Interviewer: What surface of the target does this binder cover?

Designer: Mostly a face of beta strands on a bacterial protein containing DUF503, with hydrophobic side chains lying beside polar and acidic ones. The binder is a nanobody, numbered sequentially along its chain. Every structure here is computed, and each outcome reflects how a prediction rates the variant's interface, not a measurement.

Interviewer: The target sequence is: MGMVIGFGTISLRLPENNTLKGKRKIIKSILGKMKNTFNVSAAEVDYNDVHRKAEIGFSMVGNETGHINSKMDKLINMVDDSGIAELIDTQIEIMHC

And the starting nanobody is: QVQLVESGGGLVQAGGSLRLSCAASGFTFRIPLMGWYRQAPGKEREFVAAIITIDDSTYYADSVKGRFTISRDNAKNTVYLQMNSLKPEDTAVYYCAVVALERTEGGEFEWYWGQGTQVTVSS

Predicted starting complex, target first:
Amino acid sequence: MGMVIGFGTISLRLPENNTLKGKRKIIKSILGKMKNTFNVSAAEVDYNDVHRKAEIGFSMVGNETGHINSKMDKLINMVDDSGIAELIDTQIEIMHC
Amino acid sequence: QVQLVESGGGLVQAGGSLRLSCAASGFTFRIPLMGWYRQAPGKEREFVAAIITIDDSTYYADSVKGRFTISRDNAKNTVYLQMNSLKPEDTAVYYCAVVALERTEGGEFEWYWGQGTQVTVSS
């Protein structure tokens, strides 16, 4: 029985956002939900100074590949369902330890 | 291009310590994961330790927990493995690994591996 690490990026567009302050509020809310709901590490990792784009990185650990895949899918769906952010790309990777 | 330069391997007596280093260069963006794997003769390559760069969370194989410590120097793109209380069973070629993202949009994670450094622990 080994350890499984899932990690990835979520690329977002914020079509109704006009300011960096507004973006940071939106992204902070998304990160909070990710961390609270899924107990994952998460942070904005690119486009920090761009009003209408963000890239969020995340990671999680478990002991079964299927569970980690399901958890990543649910996390991505939650972000996709936000209503104020448009998901434009995701990349995921699984590391078997 | 990403290059990994490993150092710090060698011969050591059981109970001794070694510190491995891996300097990474050529990254265009982030390295979400840096880590160490090892391979003993006749065995498959196995995970040793990893550090996630988002928040420096660390993960260890059960066989090395409490004896090995992974760390990194963000300013130098260098990952370290401090190996204490070494045992003959730790004898292996140790490989530095990084996962890098080639591009921010539509890019794929790619695994990069060092050449390996021999660690030999004698009784």

How do they meet?

Designer: The binder's CDR1 rests on target Phe7, Val45 and Met95. CDR2 covers the region around target Ser41 and Gly57, while CDR3 runs along target Gln91 to Met95. This design is the current lead, and each round's swaps are made in whichever binder holds that place.

Interviewer: We begin in CDR2, with Ile54 to Val and Ser57 to Pro. What happens?

Designer: The pair is predicted to be tolerated, with no gain, so the lead stands. The shorter valine gives up target Phe58 and picks up Ala43. Proline sits closer against target Ser41 than serine does, but the binder's Asp55 loses its hydrogen bond there. These exchanges may cancel.

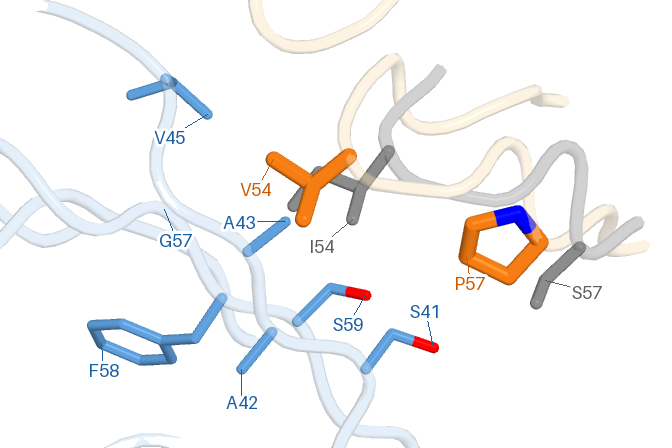
Ile54 to Val and Ser57 to Pro near target Ser41, Ala43 and Phe58, with old side chains gray, new ones orange and target residues blue. In every panel, a dashed line is a polar contact in that particular model; a bond that most other predictions lack is treated as absent in the text.

Interviewer: What about Leu101 to Arg, in CDR3?

Designer: It ranks about level and is not kept. Leucine only grazes target Thr9 and Glu55. Arginine hydrogen-bonds to Thr9, forms salt bridges with target Glu55 and Asp89, and lies against Gln91. The charges match well, so the contacts leave the flat result unexplained.

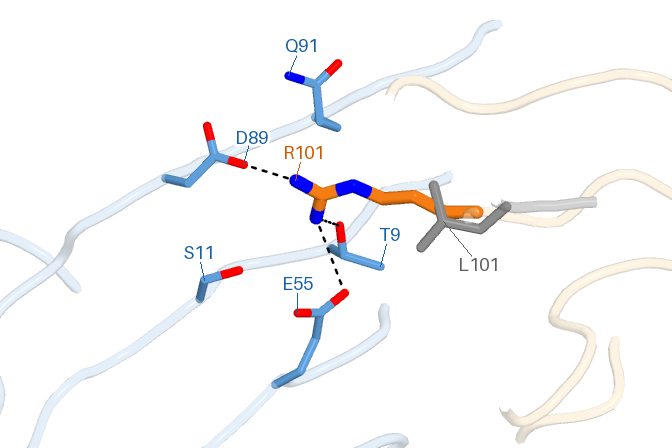
Leu101 to Arg, with target Thr9, Glu55, Asp89 and Gln91.

Interviewer: And Leu101 to Arg together with Glu105 to Pro?

Designer: That ranks higher and becomes the current lead. Arg101 makes the same contacts as before, while proline gives up the glutamate's salt bridge to target Lys53 and finds no lasting partner. Since arginine alone changes little, the swap at 105 makes the difference, at least in its company. Removing a negative charge near an acidic patch may help.

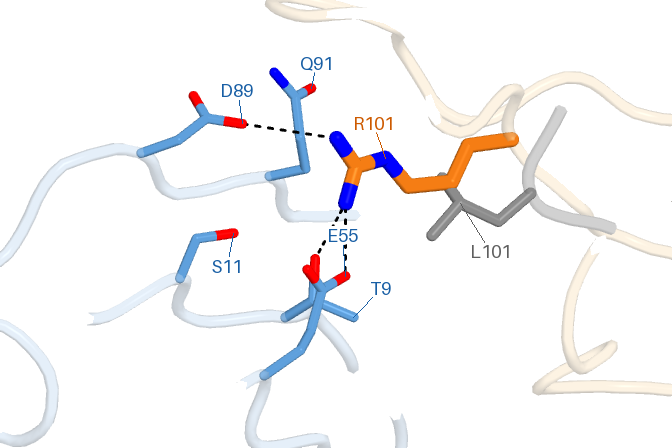
Leu101 to Arg beside target Thr9, Glu55 and Asp89.

Interviewer: Staying in CDR3, how do Pro105 to Arg and Glu108 to Lys fare?

Designer: They rank lower. Neither residue at 105 holds on to the target, and lysine, like glutamate, only brushes target Gln91. The contacts offer no explanation, though the added positive charges evidently find no acidic partners.

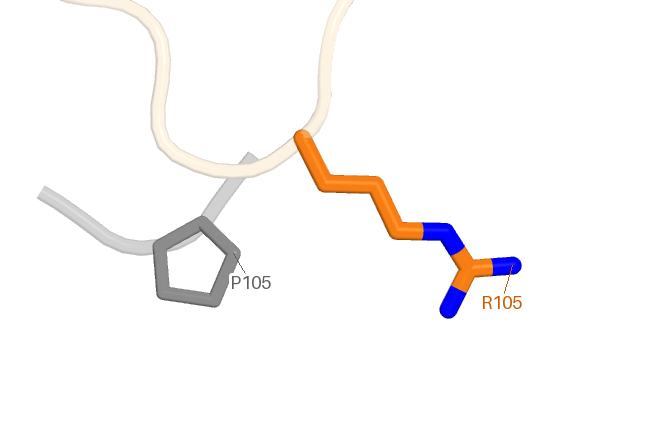
Pro105 to Arg, with the old binder laid onto the new pose and no target residue close enough to draw.

Interviewer: Next come Ser57 to Thr and Glu108 to Asp.

Designer: Together they are predicted to be damaging. Threonine turns a faint touch on target Ser41 into a hydrogen bond, aspartate stays at the fringe of target Gln91, and the binder's Ile52 gains contact with target Ser59. Nothing there accounts for the drop.

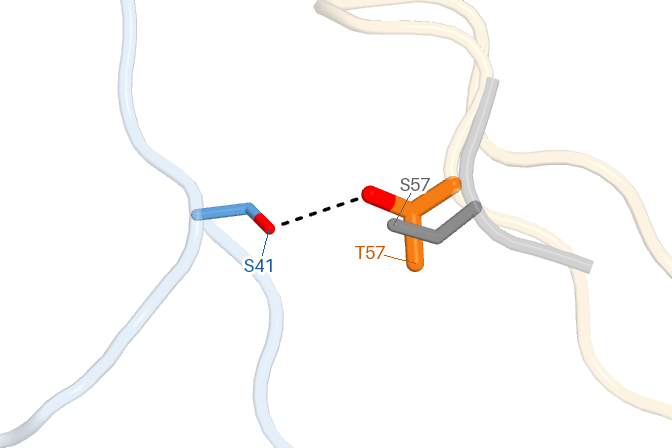
Ser57 to Thr, with target Ser41.

Interviewer: What do Pro32 to Phe, in CDR1, and Gly107 to Ser, in CDR3, do?

Designer: This pair is predicted to be advantageous, and both swaps enter the lead. Proline rests on target Phe7, whereas the larger ring reaches Thr9 and Val45. Serine loses the glycine's backbone hydrogen bond to target Gln91. Elsewhere, the binder's Arg103 settles against target Tyr47, and Arg101 loses its bond to Thr9. Broader hydrophobic cover is a plausible cause, but neither swap is tested alone.

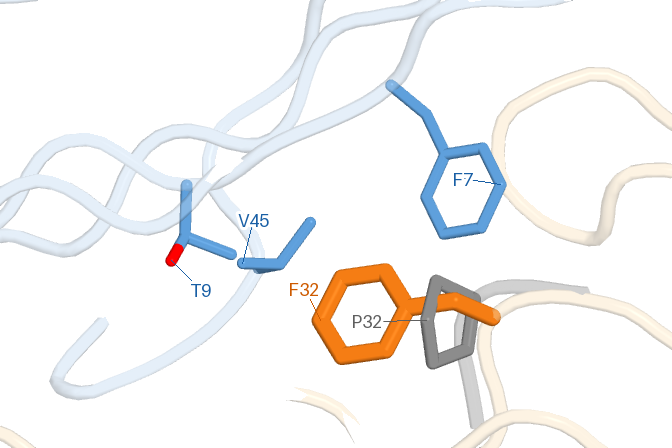
Pro32 to Phe, with target Phe7, Thr9 and Val45.

Interviewer: How about Arg101 to Lys with Arg103 to Ile?

Designer: The ranking hardly moves, and the lead stays. Lysine keeps the salt bridge to target Glu55, loses Asp89 and bonds to Thr9. Isoleucine cannot keep Arg103's salt bridge to target Asp46, but still lies against Asp46 and Tyr47 and adds a backbone hydrogen bond to the latter. The new contacts may offset the lost ones.

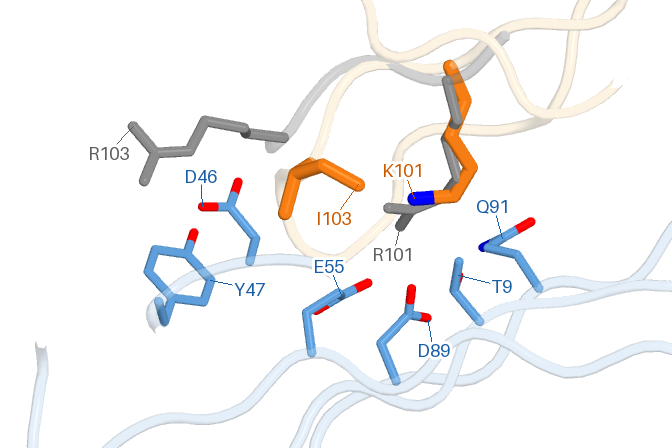
Arg101 to Lys and Arg103 to Ile, with target Asp46, Tyr47, Glu55 and Asp89.

Interviewer: And Phe109 to His, in CDR3, on its own?

Designer: Histidine ranks lower. Phenylalanine spreads across target Phe7, Gly8, Gln91, Ile92 and Glu93, and the smaller, more polar ring retains only Gly8 and Gln91. The binder's Gly106 also loses its backbone bond to Gln91. This suggests that the site wants a broad nonpolar ring, which may steady the surrounding loop too.

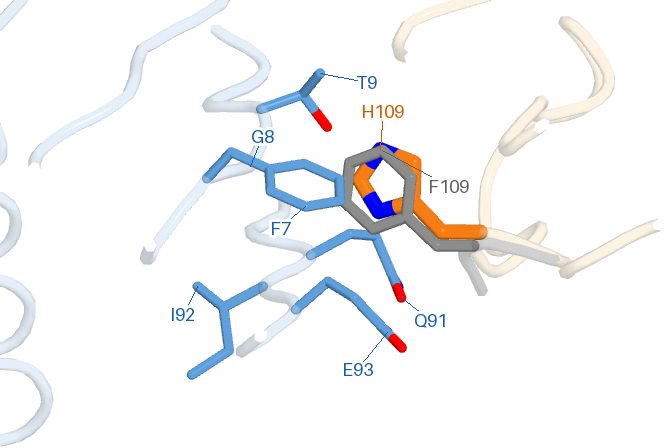
Phe109 to His, with target Phe7, Gly8 and Gln91 to Glu93.

Interviewer: What comes of Pro105 to Thr?

Designer: It is predicted to be tolerated, without displacing the lead. Proline now skims target Asp89, and threonine sits more firmly against it, while the binder's Ser107 gains a backbone bond to target Gln91. Proline's rigidity therefore seems dispensable here.

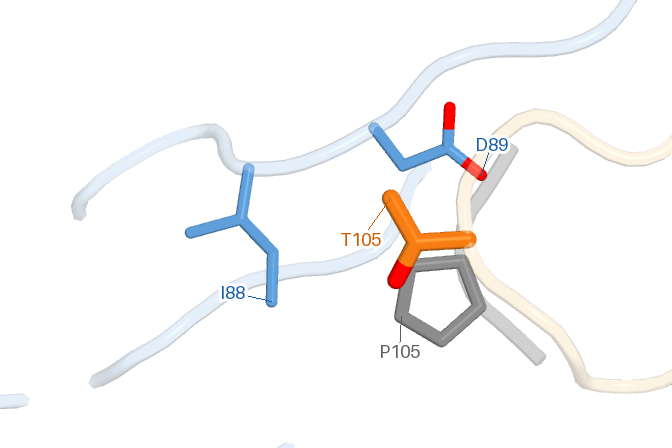
Pro105 to Thr, with target Ile88 and Asp89.

Interviewer: Now Asp55 to Gln, in CDR2, with Phe109 to Ala.

Designer: That design ranks far lower. Glutamine trades the aspartate's hydrogen bond with target Ser41 for one to the backbone of Ala42. Alanine reaches only target Glu93, leaving the rest of the ring's footprint. The binder's Arg101 also loses its salt bridge to target Glu55. Given the histidine result, the missing ring probably matters, though glutamine may contribute.

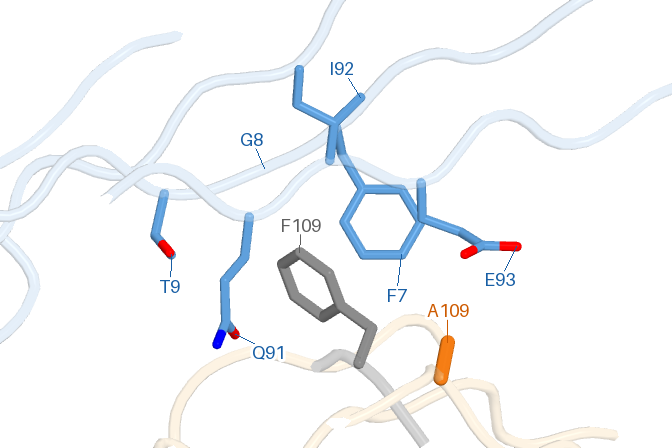
Phe109 to Ala, with target Phe7, Gly8 and Gln91 to Glu93.

Interviewer: Where do Asp55 to His and Gly106 to Arg land?

Designer: They rank below the current lead. Histidine leans on target Ser41 and Ala42 without the aspartate's hydrogen bond. Gly106 bonds through its backbone to target Asp89 and Gln91, and arginine keeps only the Asp89 link. Glycine may permit a backbone shape that other residues resist, but either swap could be responsible.

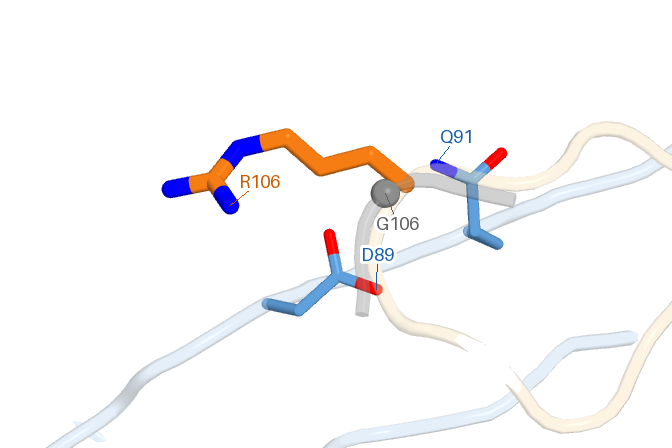
Gly106 to Arg, with target Asp89 and Gln91.

Interviewer: What about Ser107 to Pro with Phe109 to Leu?

Designer: The prediction is that they are severely damaging. Leucine still meets target Phe7, Gln91 and Glu93, but misses Gly8 and Ile92. Proline, like serine, makes only glancing contact, and the neighbouring Gly106 loses its backbone bonds to target Asp89 and Gln91. A constrained backbone and the loss of a flat ring could both unseat the loop.

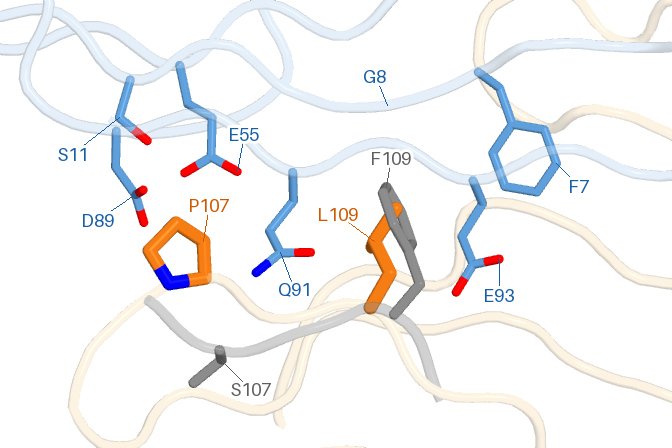
Ser107 to Pro and Phe109 to Leu, with target Phe7, Gly8, Asp89, Gln91 and Glu93.

Interviewer: And Arg103 to Tyr with Pro105 to Asn?

Designer: This variant ranks lower. Tyrosine lies against target Glu55, abandoning the arginine's salt bridge to Asp46 and its contact with Tyr47. Asparagine drifts clear of target Asp89. The earlier isoleucine variant holds its rank without that salt bridge, so leaving Asp46 and Tyr47 altogether may matter more than losing the charge.

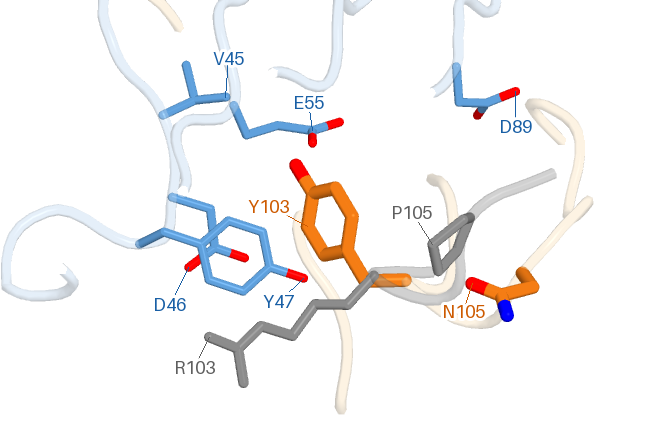
Arg103 to Tyr and Pro105 to Asn, with target Asp46, Tyr47, Glu55 and Asp89.

Interviewer: How does the binder take Arg30 to Glu, in CDR1, with Gly106 to Asn?

Designer: The combination is predicted to be damaging. Arg30 rests on target Val45 and hydrogen-bonds to its backbone. Glutamate instead brings a negative charge close to target Asp46 and Glu55, where repulsion is likely. Asparagine also loses the glycine's backbone bonds to target Asp89 and Gln91, so there are problems at each site.

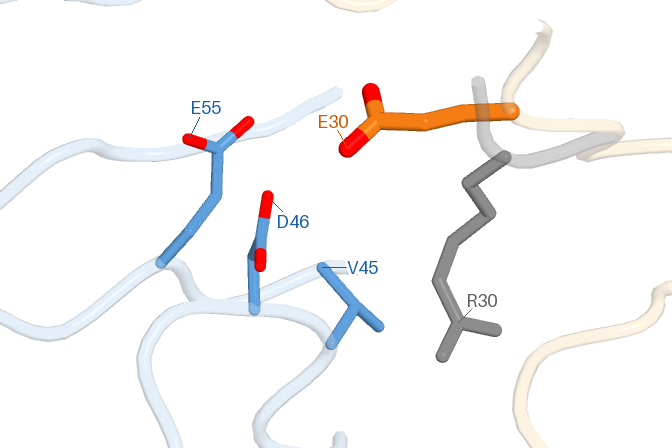
Arg30 to Glu, with target Val45, Asp46 and Glu55.

Interviewer: Next are Arg101 to Leu and Pro105 to Ser.

Designer: They rank lower. Leucine keeps contact with target Gln91 but cannot form salt bridges to Glu55 and Asp89. Serine has no stable partner, and the binder's Gly106 loses its backbone bonds. Arginine adds little by itself in the starting design, so its value may depend on the surrounding loop, or serine may carry part of the cost.

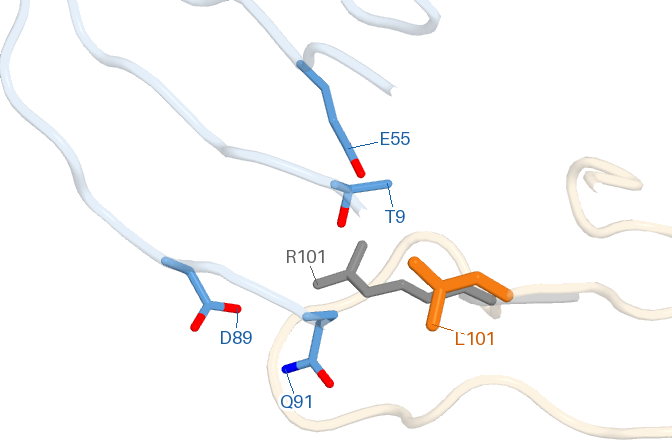
Arg101 to Leu, with target Glu55, Asp89 and Gln91.

Interviewer: What follows from Arg30 to Val and Phe109 to Tyr?

Designer: Their predicted effect is damaging. Valine leaves target Val45 for Asp46. Tyrosine hydrogen-bonds to target Glu55 and touches Thr9 and Gln91, but no longer covers Phe7, Gly8, Ile92 or Glu93. Its hydroxyl may draw the ring away from phenylalanine's seat, although the pairing prevents a firm attribution.

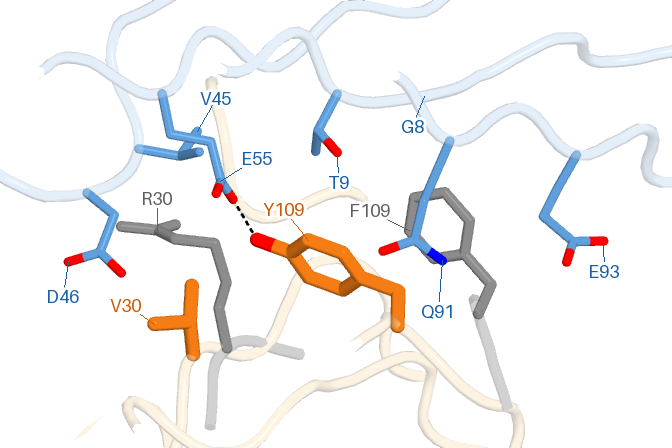
Arg30 to Val and Phe109 to Tyr, with target Thr9, Val45, Asp46, Glu55 and Gln91.

Interviewer: And Pro105 to His with Phe109 to Gln?

Designer: These rank far below the lead. Histidine loses the proline's light touch on target Asp89. Glutamine contacts only target Gln91, partly through a backbone bond, and the binder's Gly106 lets go of Asp89. A flexible polar side chain is probably a poor substitute for the ring, even if histidine shares the blame.

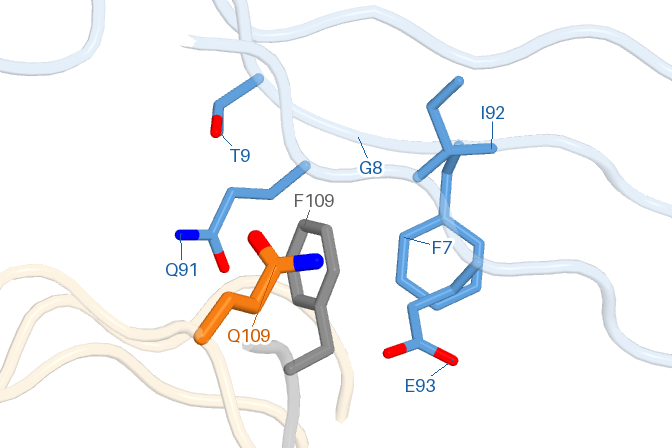
Phe109 to Gln, with target Phe7, Gly8 and Gln91 to Glu93.

Interviewer: Back in CDR1, what does Leu33 to Val do?

Designer: It ranks higher and becomes the current lead. Valine sits against target Phe7 and Met95 just as leucine does, and the binder's Asp55 comes into closer contact with target Ser41. A shorter hydrophobic side chain may let the surfaces settle together, though the contacts show little of that.

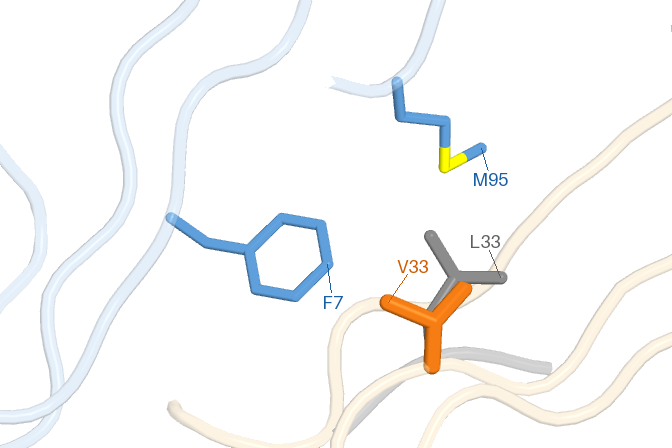
Leu33 to Val, with target Phe7 and Met95.

Interviewer: And Val33 to Asn?

Designer: Asparagine is predicted to be damaging, so valine stays. It only grazes target Phe7 and Met95, and Asp55's closer fit against target Ser41 disappears. A polar amide is probably ill suited to these nonpolar neighbours.

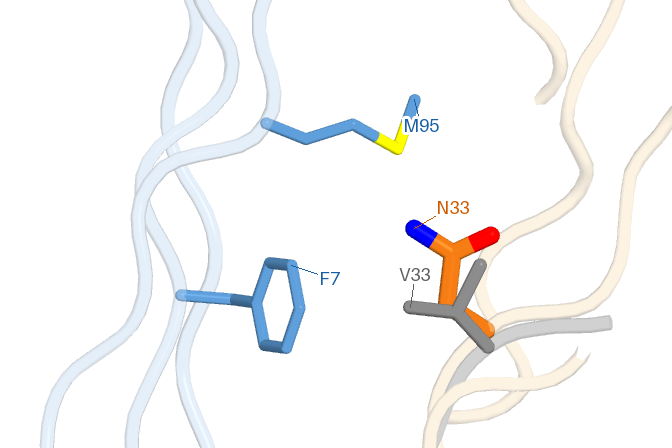
Val33 to Asn, with target Phe7 and Met95.

Interviewer: Which design comes out best overall?

Designer: The one carrying Pro32 to Phe, Leu33 to Val, Leu101 to Arg, Glu105 to Pro and Gly107 to Ser. It ranks far higher than the start, and its predicted interface is confident.

Its sequence is: QVQLVESGGGLVQAGGSLRLSCAASGFTFRIFVMGWYRQAPGKEREFVAAIITIDDSTYYADSVKGRFTISRDNAKNTVYLQMNSLKPEDTAVYYCAVVARERTPGSEFEWYWGQGTQVTVSS

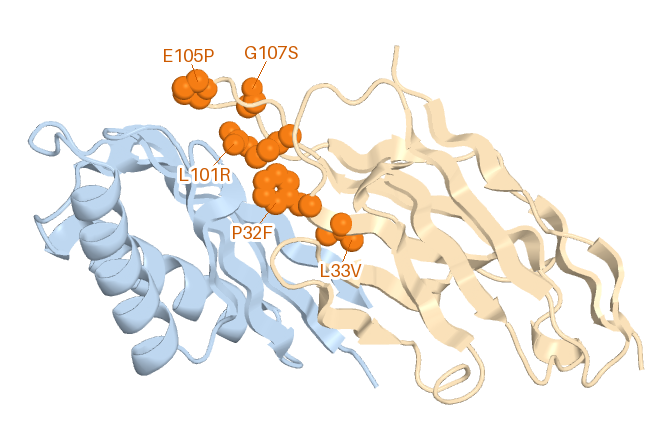
The whole final complex, with the target pale blue, the binder pale orange and side chains that differ from the start as orange spheres.

Interviewer: So what does this target want from a binder?

Designer: The predictions favor nonpolar cover around target Phe7: binder Phe109 reaching across to Gln91 through Glu93, a compact valine at 33 touching Met95, and probably Phe32 extending to Thr9 and Val45. Binder Phe47, Tyr59, Val99 and Trp111 also contact the target, but are never varied.

At the acidic edge, they favor a positive side chain at binder position 101 facing target Glu55 and Asp89, and a residue at 103 that stays against Asp46 and Tyr47. Proline or threonine suits 105. Paired swaps suggest keeping binder Arg30 by target Val45, Asp55 bonded to Ser41, and Gly106 for its backbone bonds.

They disfavor replacing Phe109, putting a polar residue at 33, and placing negative charge near the target's acids. Extra hydrogen bonds or salt bridges alone do not guarantee a higher rank.